# Nanobody design against a RelE/ParE family toxin

The starting design is a nanobody that sits across helices and strands of a type II toxin-antitoxin system RelE/ParE family toxin from Bacteroidota. Every structure here is predicted, and every binding outcome is inferred from those models rather than measured.

Target sequence: MIRLLKAYRDYFWKFYHALPESVKEKIDYVFEIMLISDQVPKKFFKHLENGIYEIRVERGGNIYRIFCFFDKNSLVILLHGIQKRG

Starting binder: EVQLVESGGGLVQPGGSLRLSCVGSGRGVRFFSAGWYRQAPGQEPEFLARIIGNMLTDYADSVKGRFTISRDLAKSTVYLQMDYLKPEDTAVYYCNARLFGGRPAAWGQGTQVTVSS

Predicted structure:
């Protein structure tokens, strides 16, 4: 694995545990890609501003947005997530 | 096609420790994400701990500071170290794992932990 995922406090985990299992499976898969791929596909990972990025996950007609800090090297710090109406 | 087997359960005195193992079998088995749950008779299943990737971990408040999840990346194995066990920790303990490559989650059959003097 070429990157490290961490969570800032419990914000990501509270979001994650409230989700259906099928959505958790898709999030885990996107995290796998982020941890092993040299270049993360832009459909999963979008720069917003400064060091803040958005991890995008689509499942069941819904969009899940997980905000994170990325140091442009190996460290990704998960912040919070939201579900956006599809 | 992927089978998970929990082990390391048993009878232990209050204040004691146990180390549970969850071992995956099958071709090409590598855990990406794994978690521990428990269920006592007549109760809802309870989340205990989860590890995603190599270091992204979470714990339920009821076990934080007493339980530690870990994994061996070279093996298909996840561990739960349980310290300072209490009678309230008596339950059947289950593991759940998701594999690399987007494969579906699997569950173990459970291992009994009994904390009694």
């Amino acid at each position: 694995m070429i990157r490290l995922l961490k969570a800032y406090r419990d914000y990501f985990w509270k979001f994650y545990h409230a989700l259906p299992e099928s959505v958790k499976e898709k999030i885990d898969y996107v995290f796998e890609i982020m941890l092993i791929s040299d270049q993360v596909p832009k459909k999963f990972f979008k720069h917003l501003e400064n060091g803040i990025y958005e991890i995008r996950v689509e499942r069941g007609g819904n969009i899940y947005r997980i905000f994170c800090f990325f140091d442009k090297n190996s460290l990704v710090i998960l912040l919070h997530g939201i579900q956006k109406r599809g | 096609e992927v089978q998970l087997v929990e082990s390391g359960g048993g009878l232990v005195q209050p204040g004691g420790s146990l180390r549970l193992s969850c071992v995956g079998s099958g071709r090409g088995v590598r855990f990406f994400s794994a978690g521990w749950y428990r269920q006592a008779p007549g109760q809802e299943p309870e989340f205990l701990a989860r590890i995603i990737g190599n270091m992204l971990t979470d714990y339920a408040d009821s076990v934080k500071g007493r339980f530690t999840i870990s994994r061996d990346l070279a093996k298909s194995t996840v561990y739960l170290q349980m310290d300072y066990l209490k009678p309230e920790d008596t339950a059947v303990y289950y593991c759940n794992a998701r594999l690399f490559g987007g494969r579906p989650a699997a569950w173990g059959q459970g291992t009994q932990v009994t904390v009694s003097s």

Numbering is sequential along each chain, without an antibody scheme. The binder's CDR1 and CDR3 loops face the target helix bearing Asp28 and Glu32, while CDR2 lies between target Leu5 and Trp13. Each mutant is made from the parent sequence, the best binder so far.

## CDR1 and CDR2

Problem: Binder Phe32 rests against target Met1, Asp28, Phe31, Glu32 and Leu35, and binder Asn54 against target Met1. What do p.Phe32Leu and p.Asn54Ser do?

Solution: The prediction is about level, so the parent sequence stays. Leu32 keeps only target Asp28 and Glu32, and Ser54 grazes target Met1 and Leu4. The aromatic ring appears dispensable.

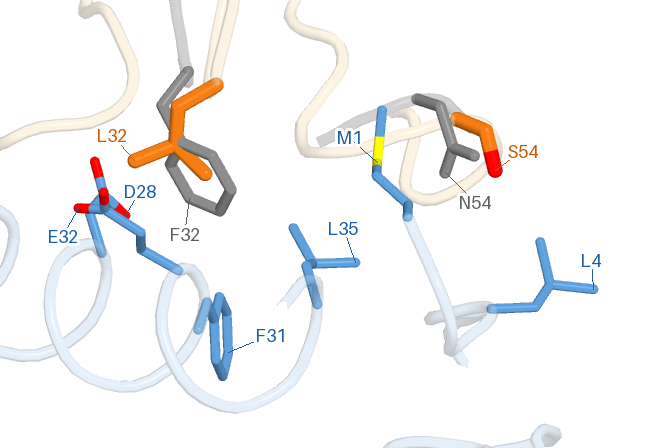
Mutations p.Phe32Leu and p.Asn54Ser (old side chains gray, new orange) with target Met1, Asp28 and Glu32 (blue). These views use one predicted model apiece and draw its polar contacts as dashes; only those that persist from model to model count as bonds in the text.

Problem: Binder Gly53 lightly touches target Met1 and Leu35, next to the binder's Asn54. How does p.Gly53Pro with p.Asn54Leu fare?

Solution: It underperforms badly in silico, and no reliable pose emerges. The loop may need glycine's small size or backbone freedom, though neither mutation is tested alone.

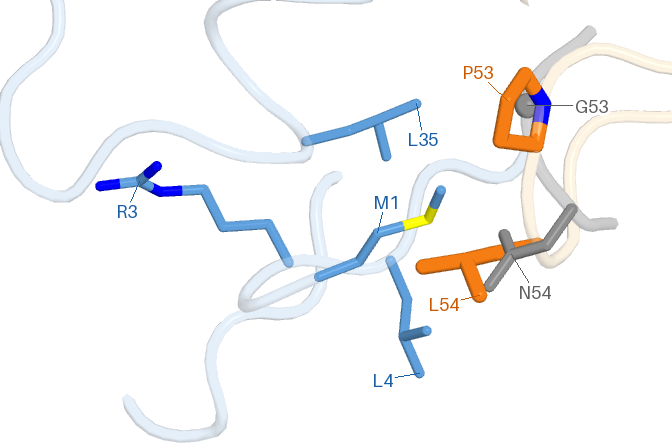
Mutations p.Gly53Pro and p.Asn54Leu with target Met1, Leu4 and Leu35.

Problem: Binder Leu56 nestles among target Leu5, Lys6, Ala7, Trp13, Phe31 and Leu78. The backbone of binder Gly101 hydrogen-bonds to target Glu32. What follows from p.Leu56Ile and p.Gly101Asp?

Solution: The calculation strongly disfavors the pair and cannot place the binder with confidence. Isoleucine's branching may fit the pocket poorly, aspartate may repel target Glu32, or both.

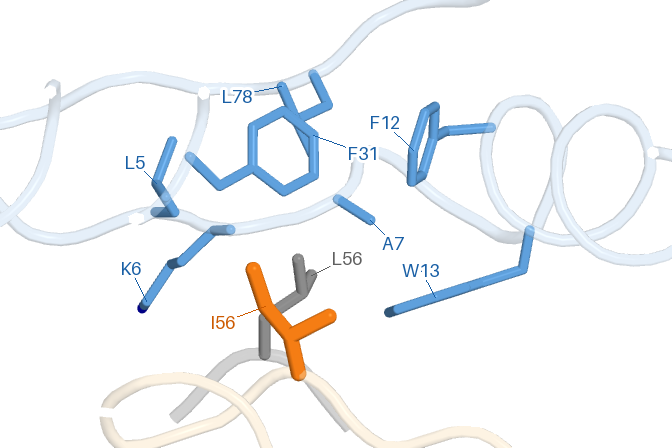
Mutation p.Leu56Ile with target Leu5, Trp13, Phe31 and Leu78.

Problem: Binder Ser33 hydrogen-bonds to target Asp28. What if p.Ser33Ile accompanies the pocket mutation p.Leu56Phe?

Solution: This mutant comes out behind in the prediction. Phe56 additionally reaches target Phe12, while Ile33 meets target Asp28 without a hydrogen bond. A crowded pocket or a greasy group beside a charge could be responsible.

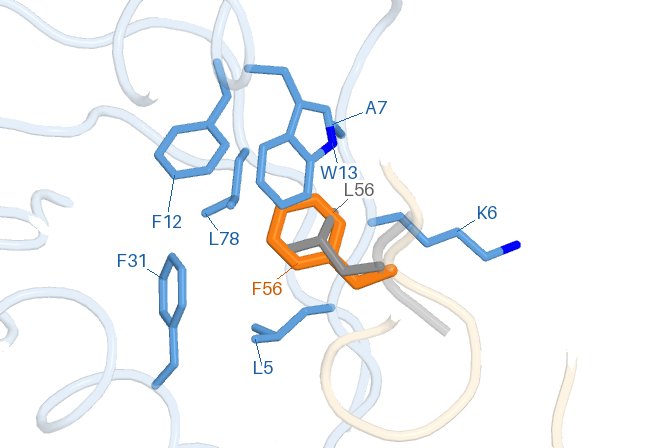
Mutation p.Leu56Phe with target Phe12, Trp13 and Phe31.

Problem: Binder Phe32 and Phe100 both contact target Met1 and Glu32. How do the more polar p.Phe32Asn and p.Phe100Tyr compare?

Solution: They are computed to be roughly neutral and are not kept. Asn32 hydrogen-bonds to target Glu32 and the target Asp28 backbone, while Tyr100 touches only Glu32. Polar bonds may offset the lost packing.

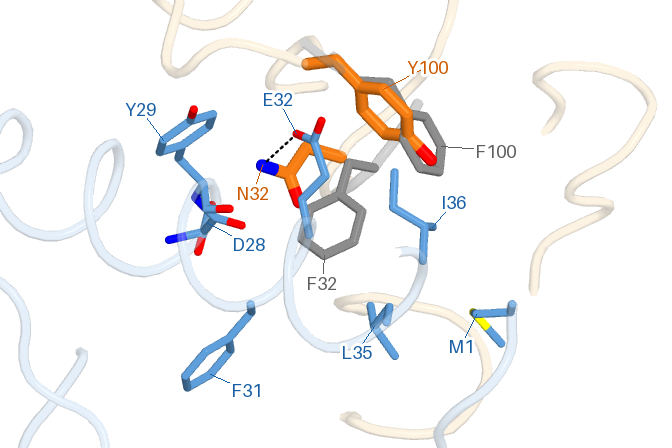
Mutations p.Phe32Asn and p.Phe100Tyr with target Met1, Asp28 and Glu32.

## The CDR3 flank and the target's strand edge

Problem: Binder Pro104 has no lasting target contact, and binder Ala105 only brushes target Glu25. What comes of p.Pro104Lys and p.Ala105Ser?

Solution: The mutant outperforms the parent sequence in silico and replaces it. Neither new residue steadily touches the target, so any effect is probably indirect. Binder Leu56 gains a backbone-to-backbone hydrogen bond with target Leu5, and binder Ile52 and Met55 reach target Phe31 and Lys6, respectively. Binder Ser33 loses its bond to target Asp28.

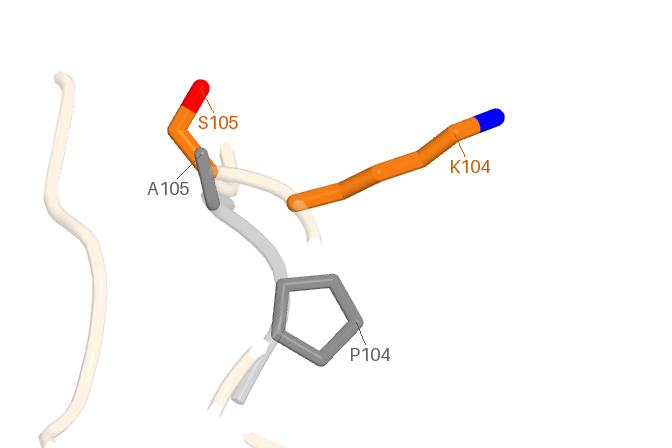
Mutations p.Pro104Lys and p.Ala105Ser, with the earlier binder overlaid on the mutant's pose and no target residue near enough to draw.

Problem: Binder Met55 lies against target Leu4 and Lys6, and binder Thr57 hydrogen-bonds through its backbone to target Trp13. What do p.Met55Thr and p.Thr57Ile change?

Solution: The calculation shows little difference, and neither is retained. Thr55 trades contact with target Leu4 for a hydrogen bond to the target Leu5 backbone. Ile57 preserves the Trp13 bond, plausibly because it uses the main chain.

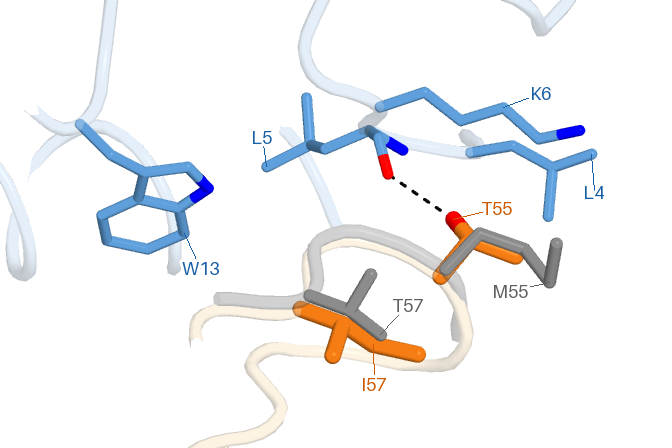
Mutations p.Met55Thr and p.Thr57Ile with target Leu5, Lys6 and Trp13.

Problem: Binder Arg103 has no regular target partner. What happens when p.Arg103Ile joins p.Thr57Ile, beside target Trp13?

Solution: The mutant ties in silico, leaving the parent sequence unchanged. Ile57 and Ile103 merely skim target Trp13 and Glu25, respectively. The backbone bond to target Leu5 disappears while binder Ser33 regains its bond, perhaps in compensation.

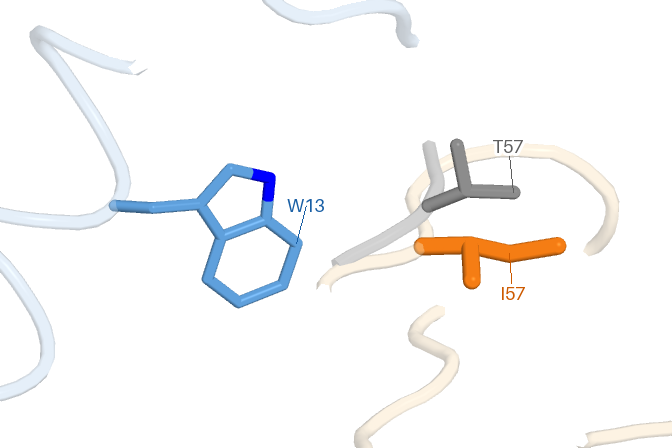
Mutation p.Thr57Ile with target Trp13.

## The CDR2 turn

Problem: Binder Gly53 grazes target Met1 and Leu35, and binder Asn54 now contacts target Met1 and Leu4. How do p.Gly53Phe and p.Asn54Phe perform?

Solution: They are computed to be highly unfavorable. The binder shifts, neither ring finds a stable contact, and binder Leu56 loses target Phe31 and its bond to target Leu5. The turn probably cannot accommodate this bulk.

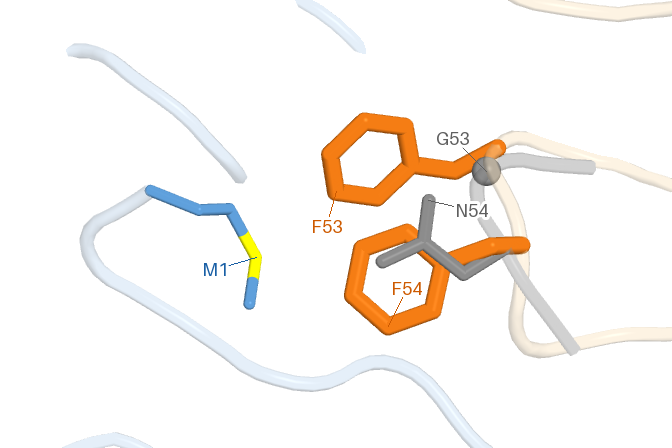
Mutations p.Gly53Phe and p.Asn54Phe with target Met1, the earlier binder overlaid on the mutant's pose.

Problem: Binder Arg30 just reaches target Met1 and Ile36. What results from p.Arg30Lys with p.Asn54Pro, also beside target Met1?

Solution: The prediction hardly moves, and the parent sequence stands. Lys30 makes no persistent contact, while Pro54 still meets target Met1. Position 54 seems to tolerate a constrained backbone.

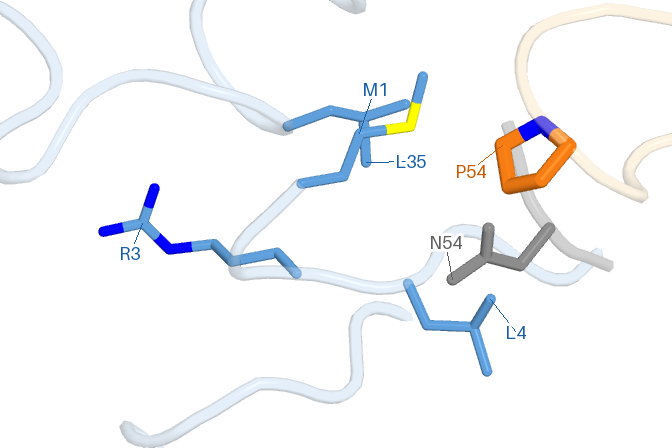
Mutation p.Asn54Pro with target Met1 and Leu4.

Problem: Binder Phe32 covers target Asp28, Phe31, Glu32 and Leu35, the last also brushed by binder Gly53. What about p.Phe32Lys and p.Gly53Met?

Solution: The pair falls far behind in the prediction, with no trustworthy pose. Position 32 has accepted other residues, so suspicion falls on losing glycine, although lysine may contribute.

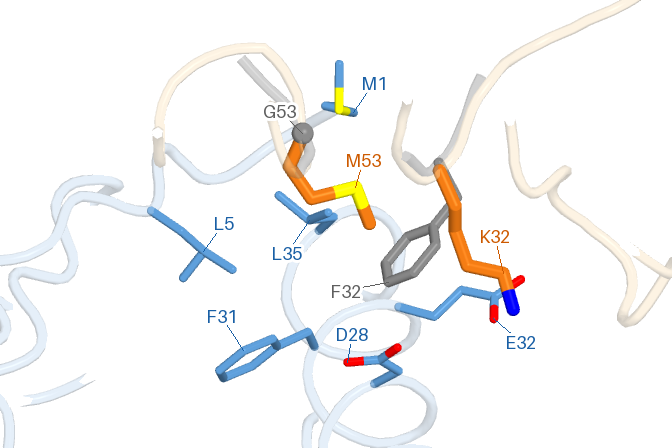
Mutations p.Phe32Lys and p.Gly53Met overlaid on the parent sequence's pose, with target Asp28, Phe31, Glu32 and Leu35.

Problem: At the same turn beside target Met1, how do p.Gly53Val and p.Asn54Phe fare?

Solution: They are heavily disfavored by the calculation. The placement is too uncertain to read contacts, but even valine may be too large or restrictive here.

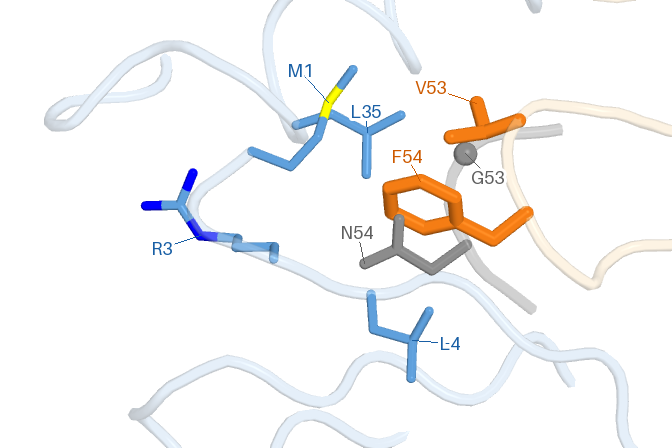
Mutations p.Gly53Val and p.Asn54Phe with target Met1, Leu4 and Leu35.

## The hydrophobic pocket and its surroundings

Problem: Binder Leu56 occupies the pocket, while binder Asp58 touches target Trp13 and hydrogen-bonds to target His17. What is the effect of p.Leu56Phe and p.Asp58Thr?

Solution: The mutant underperforms by a wide margin in silico. Phe56 gains target Phe12 but loses target Phe31, Thr58 loses His17, and binder Thr57 no longer bonds to Trp13. Both Phe56 mutants trail, suggesting a poor fit, which the missing His17 bond may compound.

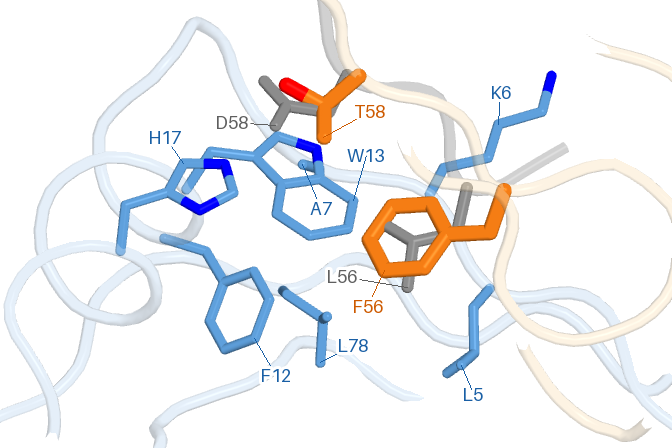
Mutations p.Leu56Phe and p.Asp58Thr with target Phe12, Trp13 and His17.

Problem: Binder Phe100 now spans target Met1, Glu32, Leu35 and Ile36, a patch that binder Gly53 skims. Where do p.Gly53His and p.Phe100Ile land?

Solution: They come out far behind in the prediction. His53 presses against target Met1 and Leu35, but the binder moves, Ile100 keeps only Glu32, and binder Leu56 loses target Phe31 and Leu78. Bulk at 53 may lever CDR2 away from the pocket.

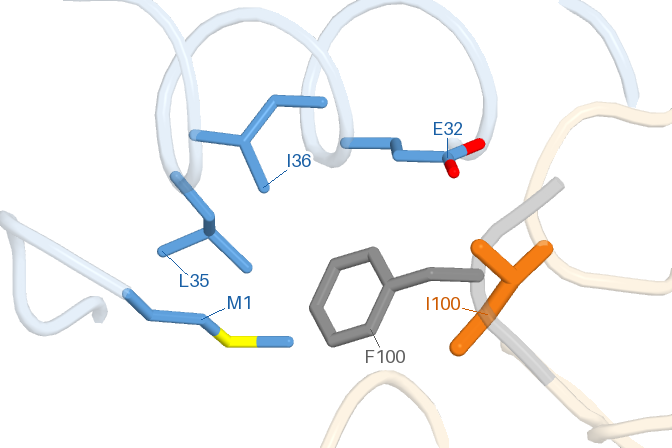
Mutation p.Phe100Ile with target Met1, Glu32, Leu35 and Ile36.

Problem: Binder Met55 contacts target Leu4 and Lys6, whereas binder Gly102 has no consistent partner. What do p.Met55Thr and p.Gly102Arg bring?

Solution: The calculation favors this mutant, which becomes the parent sequence. Thr55 hydrogen-bonds to the target Leu5 backbone and keeps target Lys6, while Arg102 finds no steady contact. The bond may help secure the strand edge, but it also appeared in the neutral pairing with p.Thr57Ile, so threonine alone cannot be credited.

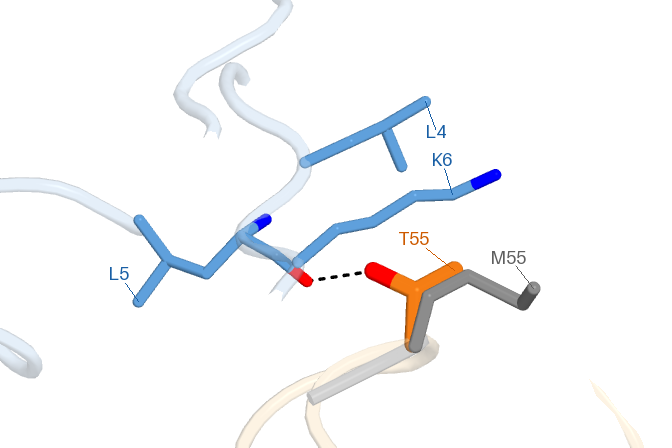
Mutation p.Met55Thr with target Leu4, Leu5 and Lys6.

Problem: Binder Asn54 touches target Met1, and binder Thr57 bonds to target Trp13. How do p.Asn54Thr and p.Thr57Ile compare?

Solution: They are computed to be unfavorable and are dropped. Ile57 keeps the backbone bond, Thr54 only grazes target Met1 and Leu4, and binder Arg50 loses its hydrogen bond to target Tyr16 and salt bridge to target Asp28. Earlier Ile57 mutants were neutral, so Thr54 or the changed background may be the cause.

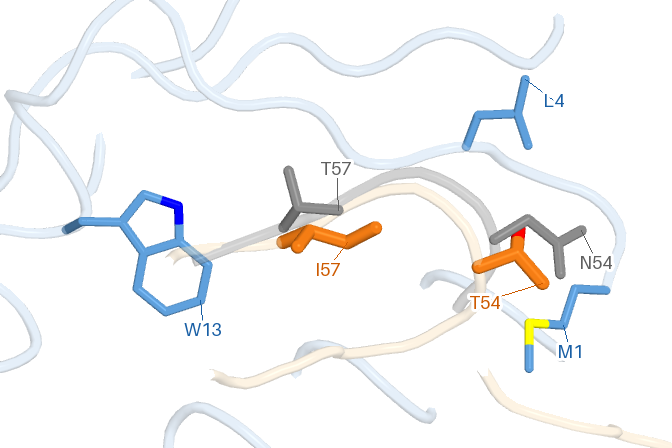
Mutations p.Asn54Thr and p.Thr57Ile with target Met1, Leu4 and Trp13.

## The whole interface

The best design carries p.Met55Thr, p.Gly102Arg, p.Pro104Lys and p.Ala105Ser. It far outperforms the starting design in silico, with a confidently predicted interface.

Final binder: EVQLVESGGGLVQPGGSLRLSCVGSGRGVRFFSAGWYRQAPGQEPEFLARIIGNTLTDYADSVKGRFTISRDLAKSTVYLQMDYLKPEDTAVYYCNARLFGRRKSAWGQGTQVTVSS

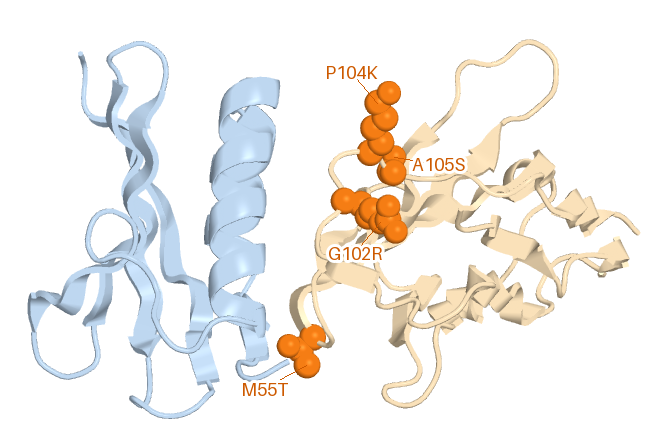
The final complex, with the target pale blue, the binder pale orange and the mutated side chains as orange spheres.

The predictions favor a binder anchored by CDR2: Leu56 in the hydrophobic pocket, hydrogen bonds from Thr55 and the Leu56 backbone to target Leu5, a backbone bond from position 57 to target Trp13, and Asp58 paired with target His17. Along the acidic helix, binder Arg50 and Arg98 form salt bridges to target Asp28 and Glu32, respectively, supported by packing from binder Phe100 and a backbone bond from binder Gly101. Polar or basic residues at binder positions 102, 104 and 105 accompany the computed gains, for reasons their contacts leave unexplained.

Binder positions 32 and 54 tolerate some smaller residues. Although mutations always come in pairs, the predictions argue most consistently against replacing binder Gly53, and also against isoleucine or phenylalanine at 56. They caution more tentatively against an acid at 101 and against giving up the bond to target His17.